Mutating a minibinder against an Alistipes lipocalin family protein

The target is a lipocalin family protein from Alistipes sp.

Target sequence: MKKLFLILTIASLSFASCSKDEDKDPGNFDYDKELLYGTWRIVECMGITWPYQTTTATFRPDGTYHGQGYFGTGSGTYKLSGSRITCYVDGEKFMWYDVISLSGTTCNLVAYDDSGNIKITCIKQ

Starting binder: MRRRPPESLSDLRERLENMRRRVERLERRRGDPGVERLLAHARDSYEQPKRFFEELEREARAQ

All structures and binding effects described here are computed, and none has been measured.

1. What does p.Arg15Lys do in the binder's first helix? Predicted affinity is essentially unchanged. Arginine hydrogen-bonds to the target's Tyr70 and the backbone of Ala111 and Gly116, and rests against Tyr112, Asp113 and Ile118. Lysine keeps only Ile118, but touches Asn117 and bonds to its backbone. The arginine's network therefore looks replaceable. The starting design remains the incumbent.

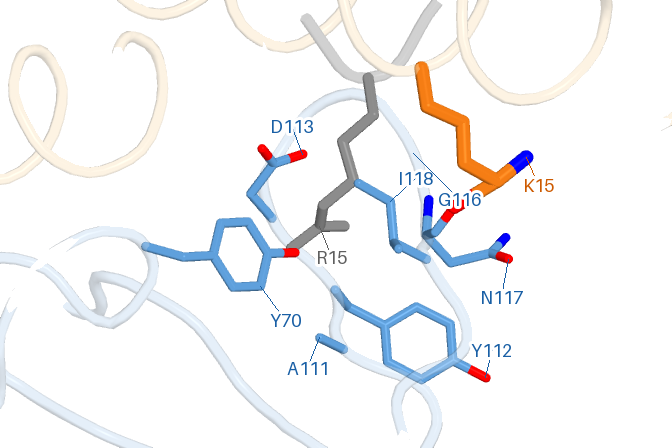
The site of p.Arg15Lys, with the old side chain in gray, the new one in orange and target residues, including Tyr70, Asn117 and Ile118, in blue. Each close-up shows one of several predicted models, with close polar atoms joined by dashes; the text follows the consensus of the predictions, so the two can differ.

2. Does p.Asp44Glu, in the second helix, make a difference? Predicted binding holds level, and the incumbent stays. Aspartate hydrogen-bonds to the target's Thr73, whereas the longer glutamate simply leans on it. The new contact may make up for the bond, or the bond may be worth little.

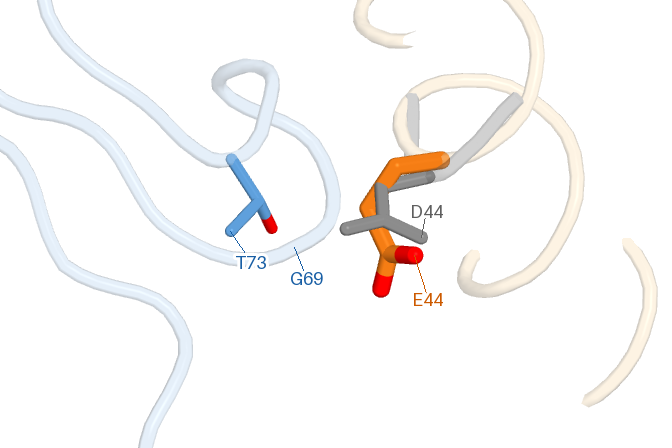
Mutation p.Asp44Glu beside target Gly69 and Thr73.

3. What follows from p.Glu14Ala in the first helix? Predicted affinity stays about the same, so the mutation is not kept. Neither residue has a steady contact with the target, which probably explains the indifference. Elsewhere, binder Arg51 slips off target Tyr52 at no evident cost.

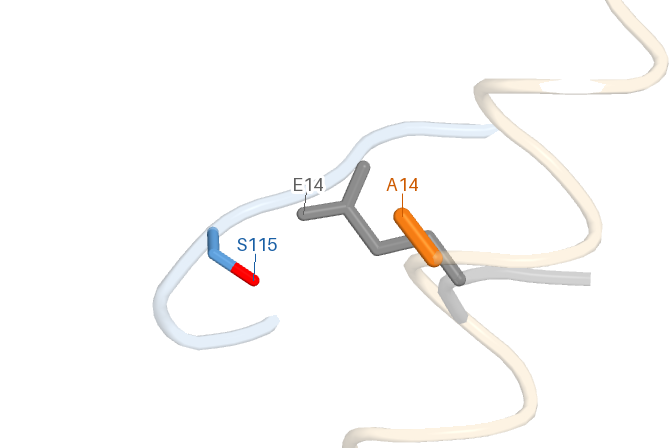
Mutation p.Glu14Ala with target Ser115.

4. How does p.Gln48Asn fare in the second helix? It is predicted to diminish binding sharply and is dropped. Glutamine lies against the target's Trp50, Tyr52, Thr55 and Gly69, hydrogen-bonding to Thr55 and the Tyr70 backbone. Asparagine offers the same amide on a shorter arm, but this variant cannot be placed on the target with confidence, so no particular lost contact can be blamed.

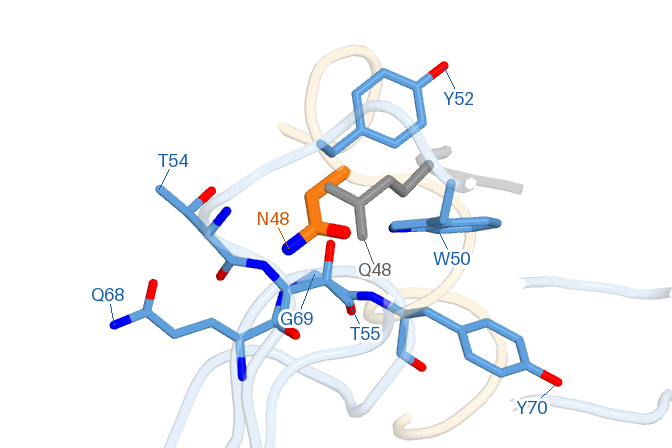
Mutation p.Gln48Asn, overlaid on the earlier design's pose, near target Trp50, Tyr52, Thr55 and Tyr70.

5. What comes of p.Asp11His in the first helix? Predicted affinity increases, and this variant becomes the incumbent. Aspartate has no lasting partner on the target. Histidine sits against target Met46 and hydrogen-bonds to the Asn117 backbone. A ring that offers both a flat face and polar nitrogens seems to turn an idle position into a useful one.

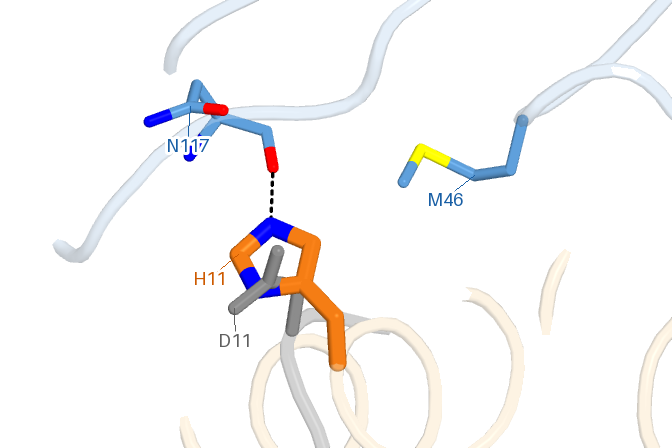
Mutation p.Asp11His with target Met46 and Asn117.

6. What is the effect of p.Ala42Leu in the second helix? Predicted affinity decreases steeply, and alanine stays. Alanine only grazes the target's Phe94, while leucine presses against it. Binder His41 and Ser45 gain contacts, but in the first helix His11 loses its bond to target Asn117, Arg15 leaves Gly116, and Arg25 loses a salt bridge to Asp114. The added bulk may shift how the binder sits.

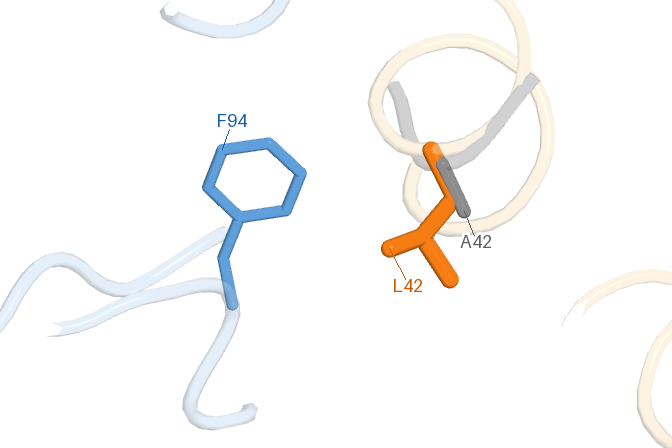
Mutation p.Ala42Leu next to target Phe94.

7. How does the first helix respond to p.Arg22Tyr? The mutation is predicted to diminish binding greatly and is discarded. Arginine both lies against the target's Phe94 and hydrogen-bonds to its backbone. Tyrosine keeps the contact without the bond, and new contacts from binder His11 and Arg15 do not compensate. The lost bond may matter, as may removing a positive charge near the target's acidic residues.

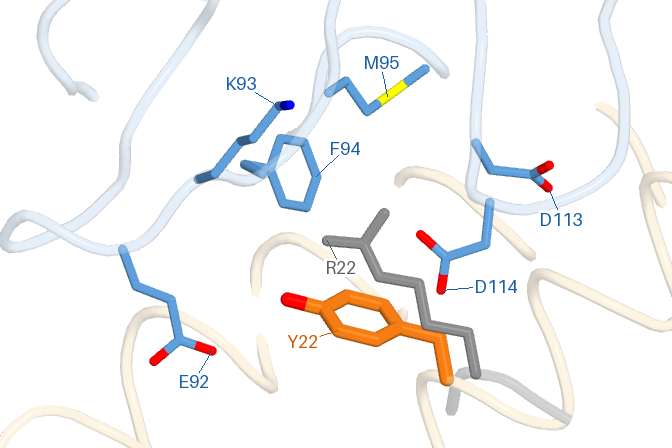
Mutation p.Arg22Tyr with target Glu92, Phe94, Asp113 and Asp114.

8. What happens with p.Ser45Met in the second helix? There is a large decrease in predicted affinity, so the incumbent stands. Serine hydrogen-bonds to the target's Tyr70 backbone, while methionine reaches Phe94 and Met95 instead. Binder His41 rearranges its contacts, and Arg29 and Leu38 both lose target Glu92. The site seems to suit a small polar residue, with a longer one disturbing its neighbors.

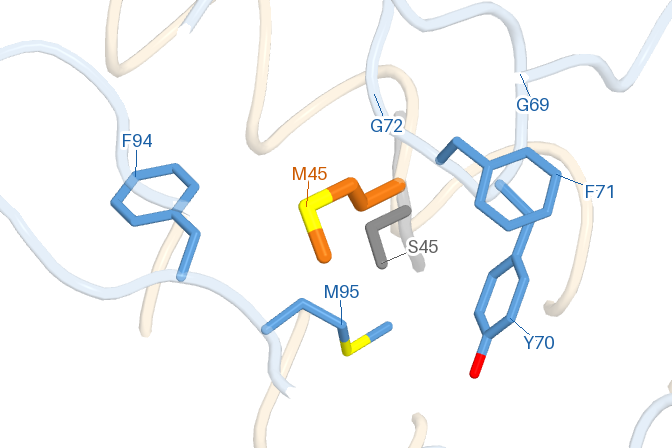
Mutation p.Ser45Met with target Tyr70, Phe94 and Met95.

9. What does p.Gln48Asp do? Predicted affinity decreases, and glutamine is retained. Aspartate preserves the hydrogen bonds to the target's Thr55 and Tyr70 backbone, but its packing shifts from Tyr52 and Thr55 toward Tyr70. A charged group among aromatic rings could carry a cost here, though the contacts do not settle the cause.

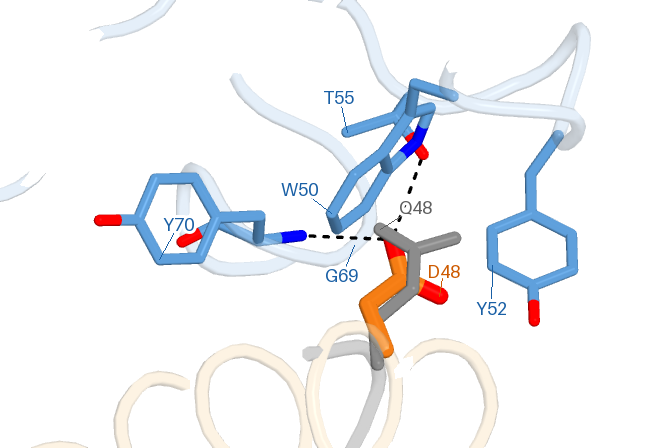
Mutation p.Gln48Asp among target Trp50, Tyr52, Thr55 and Tyr70.

10. How does p.Gln48Asn behave now that the binder carries His11? Predicted affinity hardly moves, and the incumbent is unchanged. Asparagine leaves the target's Trp50 and Tyr52 but still bonds to Thr55 and the Tyr70 backbone, while binder Ser45 gains contacts with Gly69 and Tyr70. The shorter amide can evidently reach, so the result of variant 4 may reflect its background or uncertainty in the prediction.

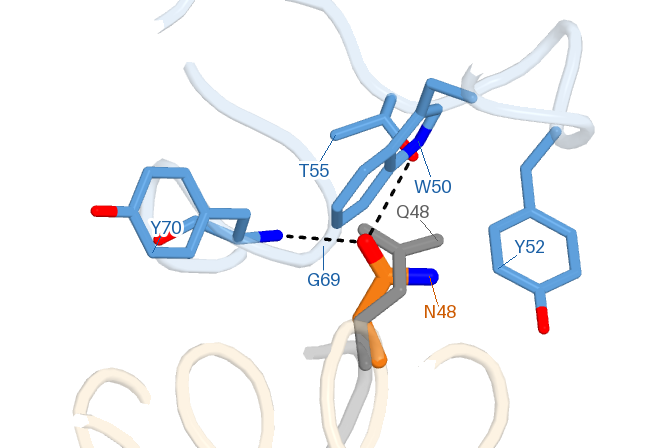
Mutation p.Gln48Asn with target Thr55, Gly69 and Tyr70.

11. What results from p.His41Met in the second helix? It is predicted to boost binding, and the variant takes over as incumbent. Both side chains touch the target's Gly72, Thr73, Gly74, Val89 and Phe94, so the contacts alone do not explain the gain. Flexible, nonpolar methionine plausibly fits this largely nonpolar patch better than a rigid polar ring.

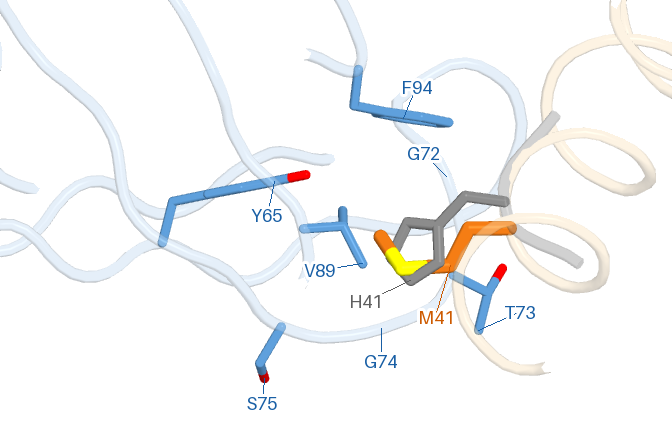
Mutation p.His41Met with target Gly72, Thr73, Gly74, Val89 and Phe94.

12. Where does p.Arg25Tyr, in the first helix, leave the design? Predicted affinity decreases, so arginine stays. Its salt bridge with the target's Asp114 disappears, and tyrosine finds no steady partner. Binder Arg29 also loses its bridge to target Glu92, so the cost may come from either charge pair or both.

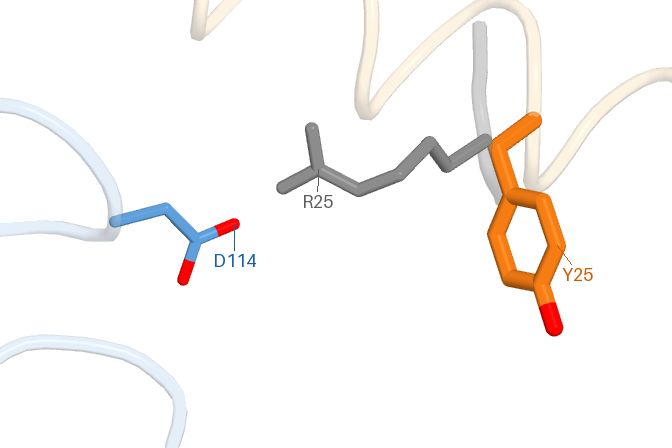
Mutation p.Arg25Tyr near target Asp114.

13. What about p.Arg29His, a turn further along? This mutation is predicted to diminish binding and is set aside. Arginine forms a salt bridge with the target's Glu92, whereas histidine, shorter and mostly uncharged, makes no stable contact. Reach and positive charge both seem useful here.

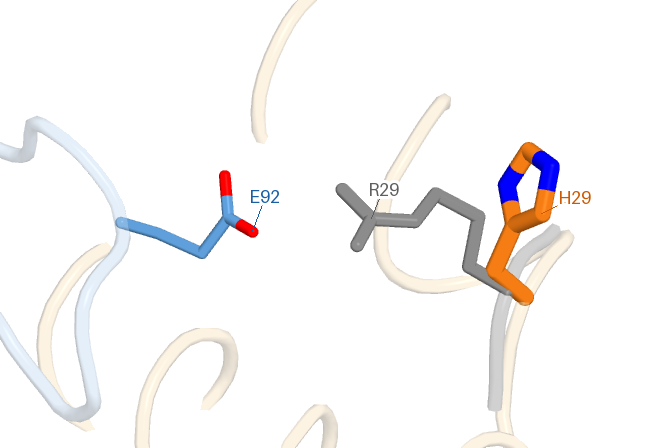
Mutation p.Arg29His near target Glu92.

14. What does p.Arg15Val do to the incumbent? Predicted affinity is about equal, and the mutation is not adopted. In this background arginine forms a salt bridge with the target's Asp113 and touches Ile118, while valine meets only Gly116. Together with variant 1, this suggests that position 15 contributes less than its contacts imply.

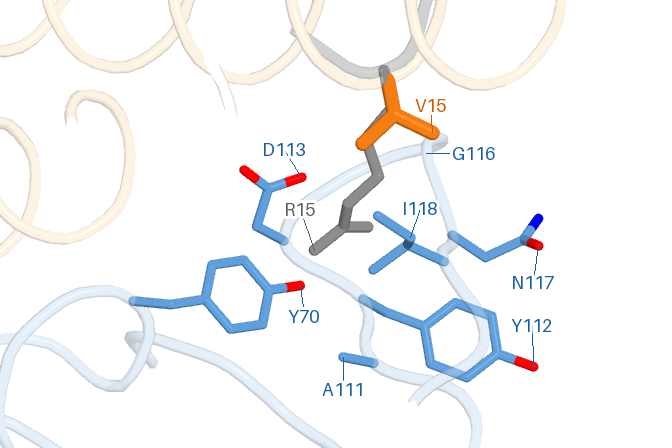
Mutation p.Arg15Val with target Asp113, Gly116 and Ile118.

15. How does p.Pro49Leu play out in the second helix? Predicted affinity increases, making this variant the incumbent. Leucine keeps proline's contacts with the target's Trp50 and Tyr70 and extends to Ile118, while binder Leu12 settles against target Met46. Fuller hydrophobic packing is a likely reason. Replacing proline, which cannot donate a backbone hydrogen bond, may also steady the helix.

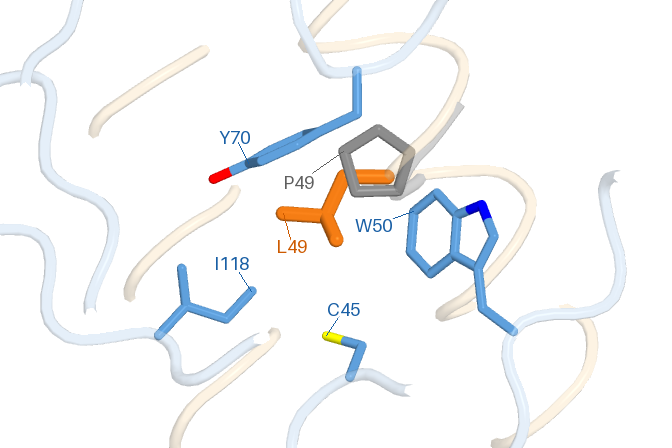
Mutation p.Pro49Leu with target Trp50, Tyr70 and Ile118.

16. What is the consequence of p.Phe52Tyr in the second helix? Predicted binding is much the same, and phenylalanine stays. It lies against the target's Cys45, Ile48, Trp50 and Pro51, and its backbone bonds to target Tyr52. Tyrosine keeps most of this and adds hydrogen bonds to the backbone of target Cys45, Ile48 and Thr49. These may only repay the cost of taking its hydroxyl out of water.

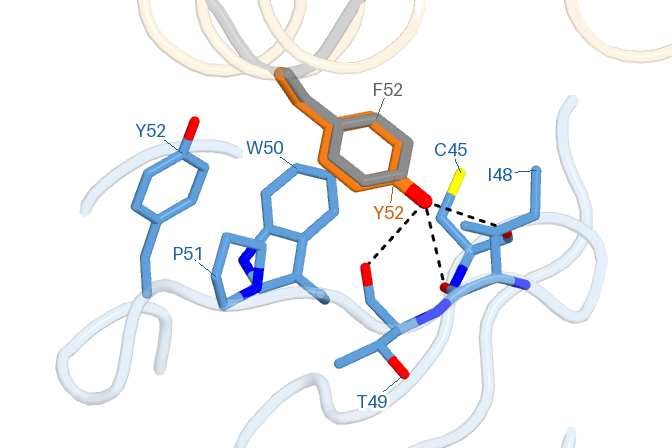
Mutation p.Phe52Tyr with target Cys45, Ile48, Thr49, Trp50, Pro51 and Tyr52.

17. Does p.Arg51Ala, in the same helix, alter anything? Predicted affinity shows no real change, and the incumbent holds. Arginine rests on the target's Tyr52, which alanine scarcely reaches. That contact appears to add little.

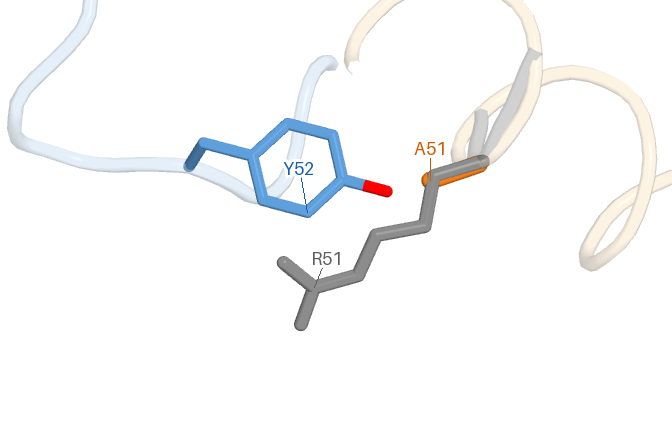
Mutation p.Arg51Ala beside target Tyr52.

18. How does p.Gln48Asp fare with Met41 and Leu49 in place? Predicted affinity is roughly unchanged, and glutamine remains. Aspartate bonds to the target's Thr55 and Tyr70 backbone but leaves Trp50 and Tyr52. The backbone bond to target Tyr52 passes from binder Phe52 to Arg51. The improved surroundings may cushion the loss seen in variant 9, although the contacts do not show how.

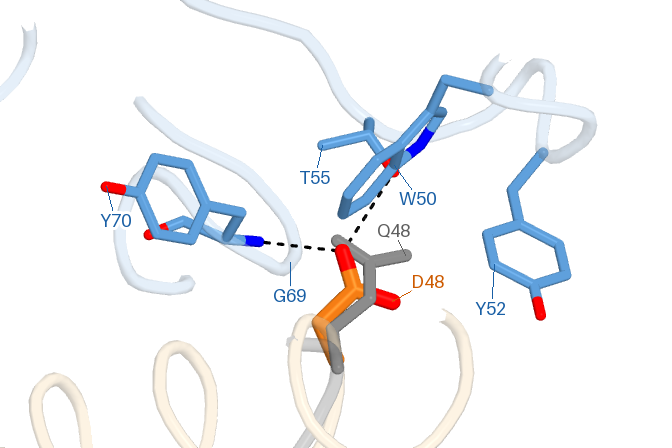
Mutation p.Gln48Asp with target Thr55, Gly69 and Tyr70.

19. What does p.Arg51Val bring? Predicted binding stays level, so the incumbent is kept. Valine gives up nearly all of arginine's contact with target Tyr52, which binder Phe52 now leans on. As with alanine, this position seems to ask little of its side chain.

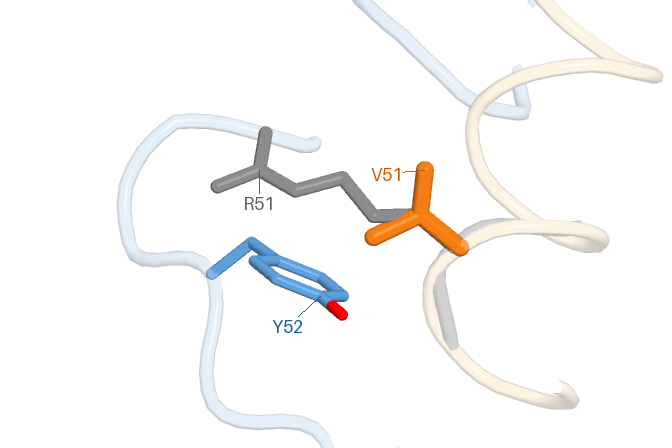
Mutation p.Arg51Val beside target Tyr52.

The best design overall is variant 15, which carries p.Asp11His, p.His41Met and p.Pro49Leu. Its predicted affinity is far above that of the starting binder, and its interface is modelled with confidence.

Final binder: MRRRPPESLSHLRERLENMRRRVERLERRRGDPGVERLLAMARDSYEQLKRFFEELEREARAQ

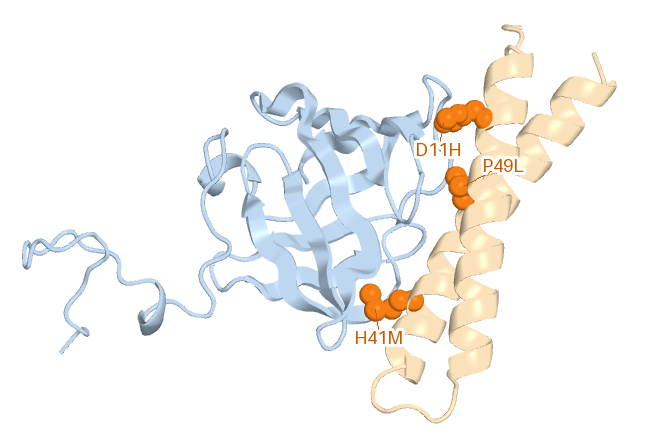
The final complex, with the target in pale blue, the binder in pale orange and the side chains that differ from the start as orange spheres.

The predictions favor a second helix with nonpolar side chains at two places: methionine at 41, over target Gly72 to Gly74, Val89 and Phe94, and leucine at 49, against target Trp50, Tyr70 and Ile118. Either phenylalanine or tyrosine serves at 52. Between these, they favor small Ala42 and Ser45, plus a residue at 48 that bonds to target Thr55 and the Tyr70 backbone. Glutamine is the safest choice there, since shorter replacements at best match it.

In the first helix, the predictions favor histidine at 11, by target Met46 and Asn117, and arginines at 22, 25 and 29, which meet the target's Phe94 backbone, Asp114 and Glu92 respectively. Binder positions 14, 15, 44 and 51 tolerate the substitutions tried. The changes to avoid, on this computed evidence, are added bulk at 42 or 45 and neutral rings in place of the arginines at 22, 25 and 29.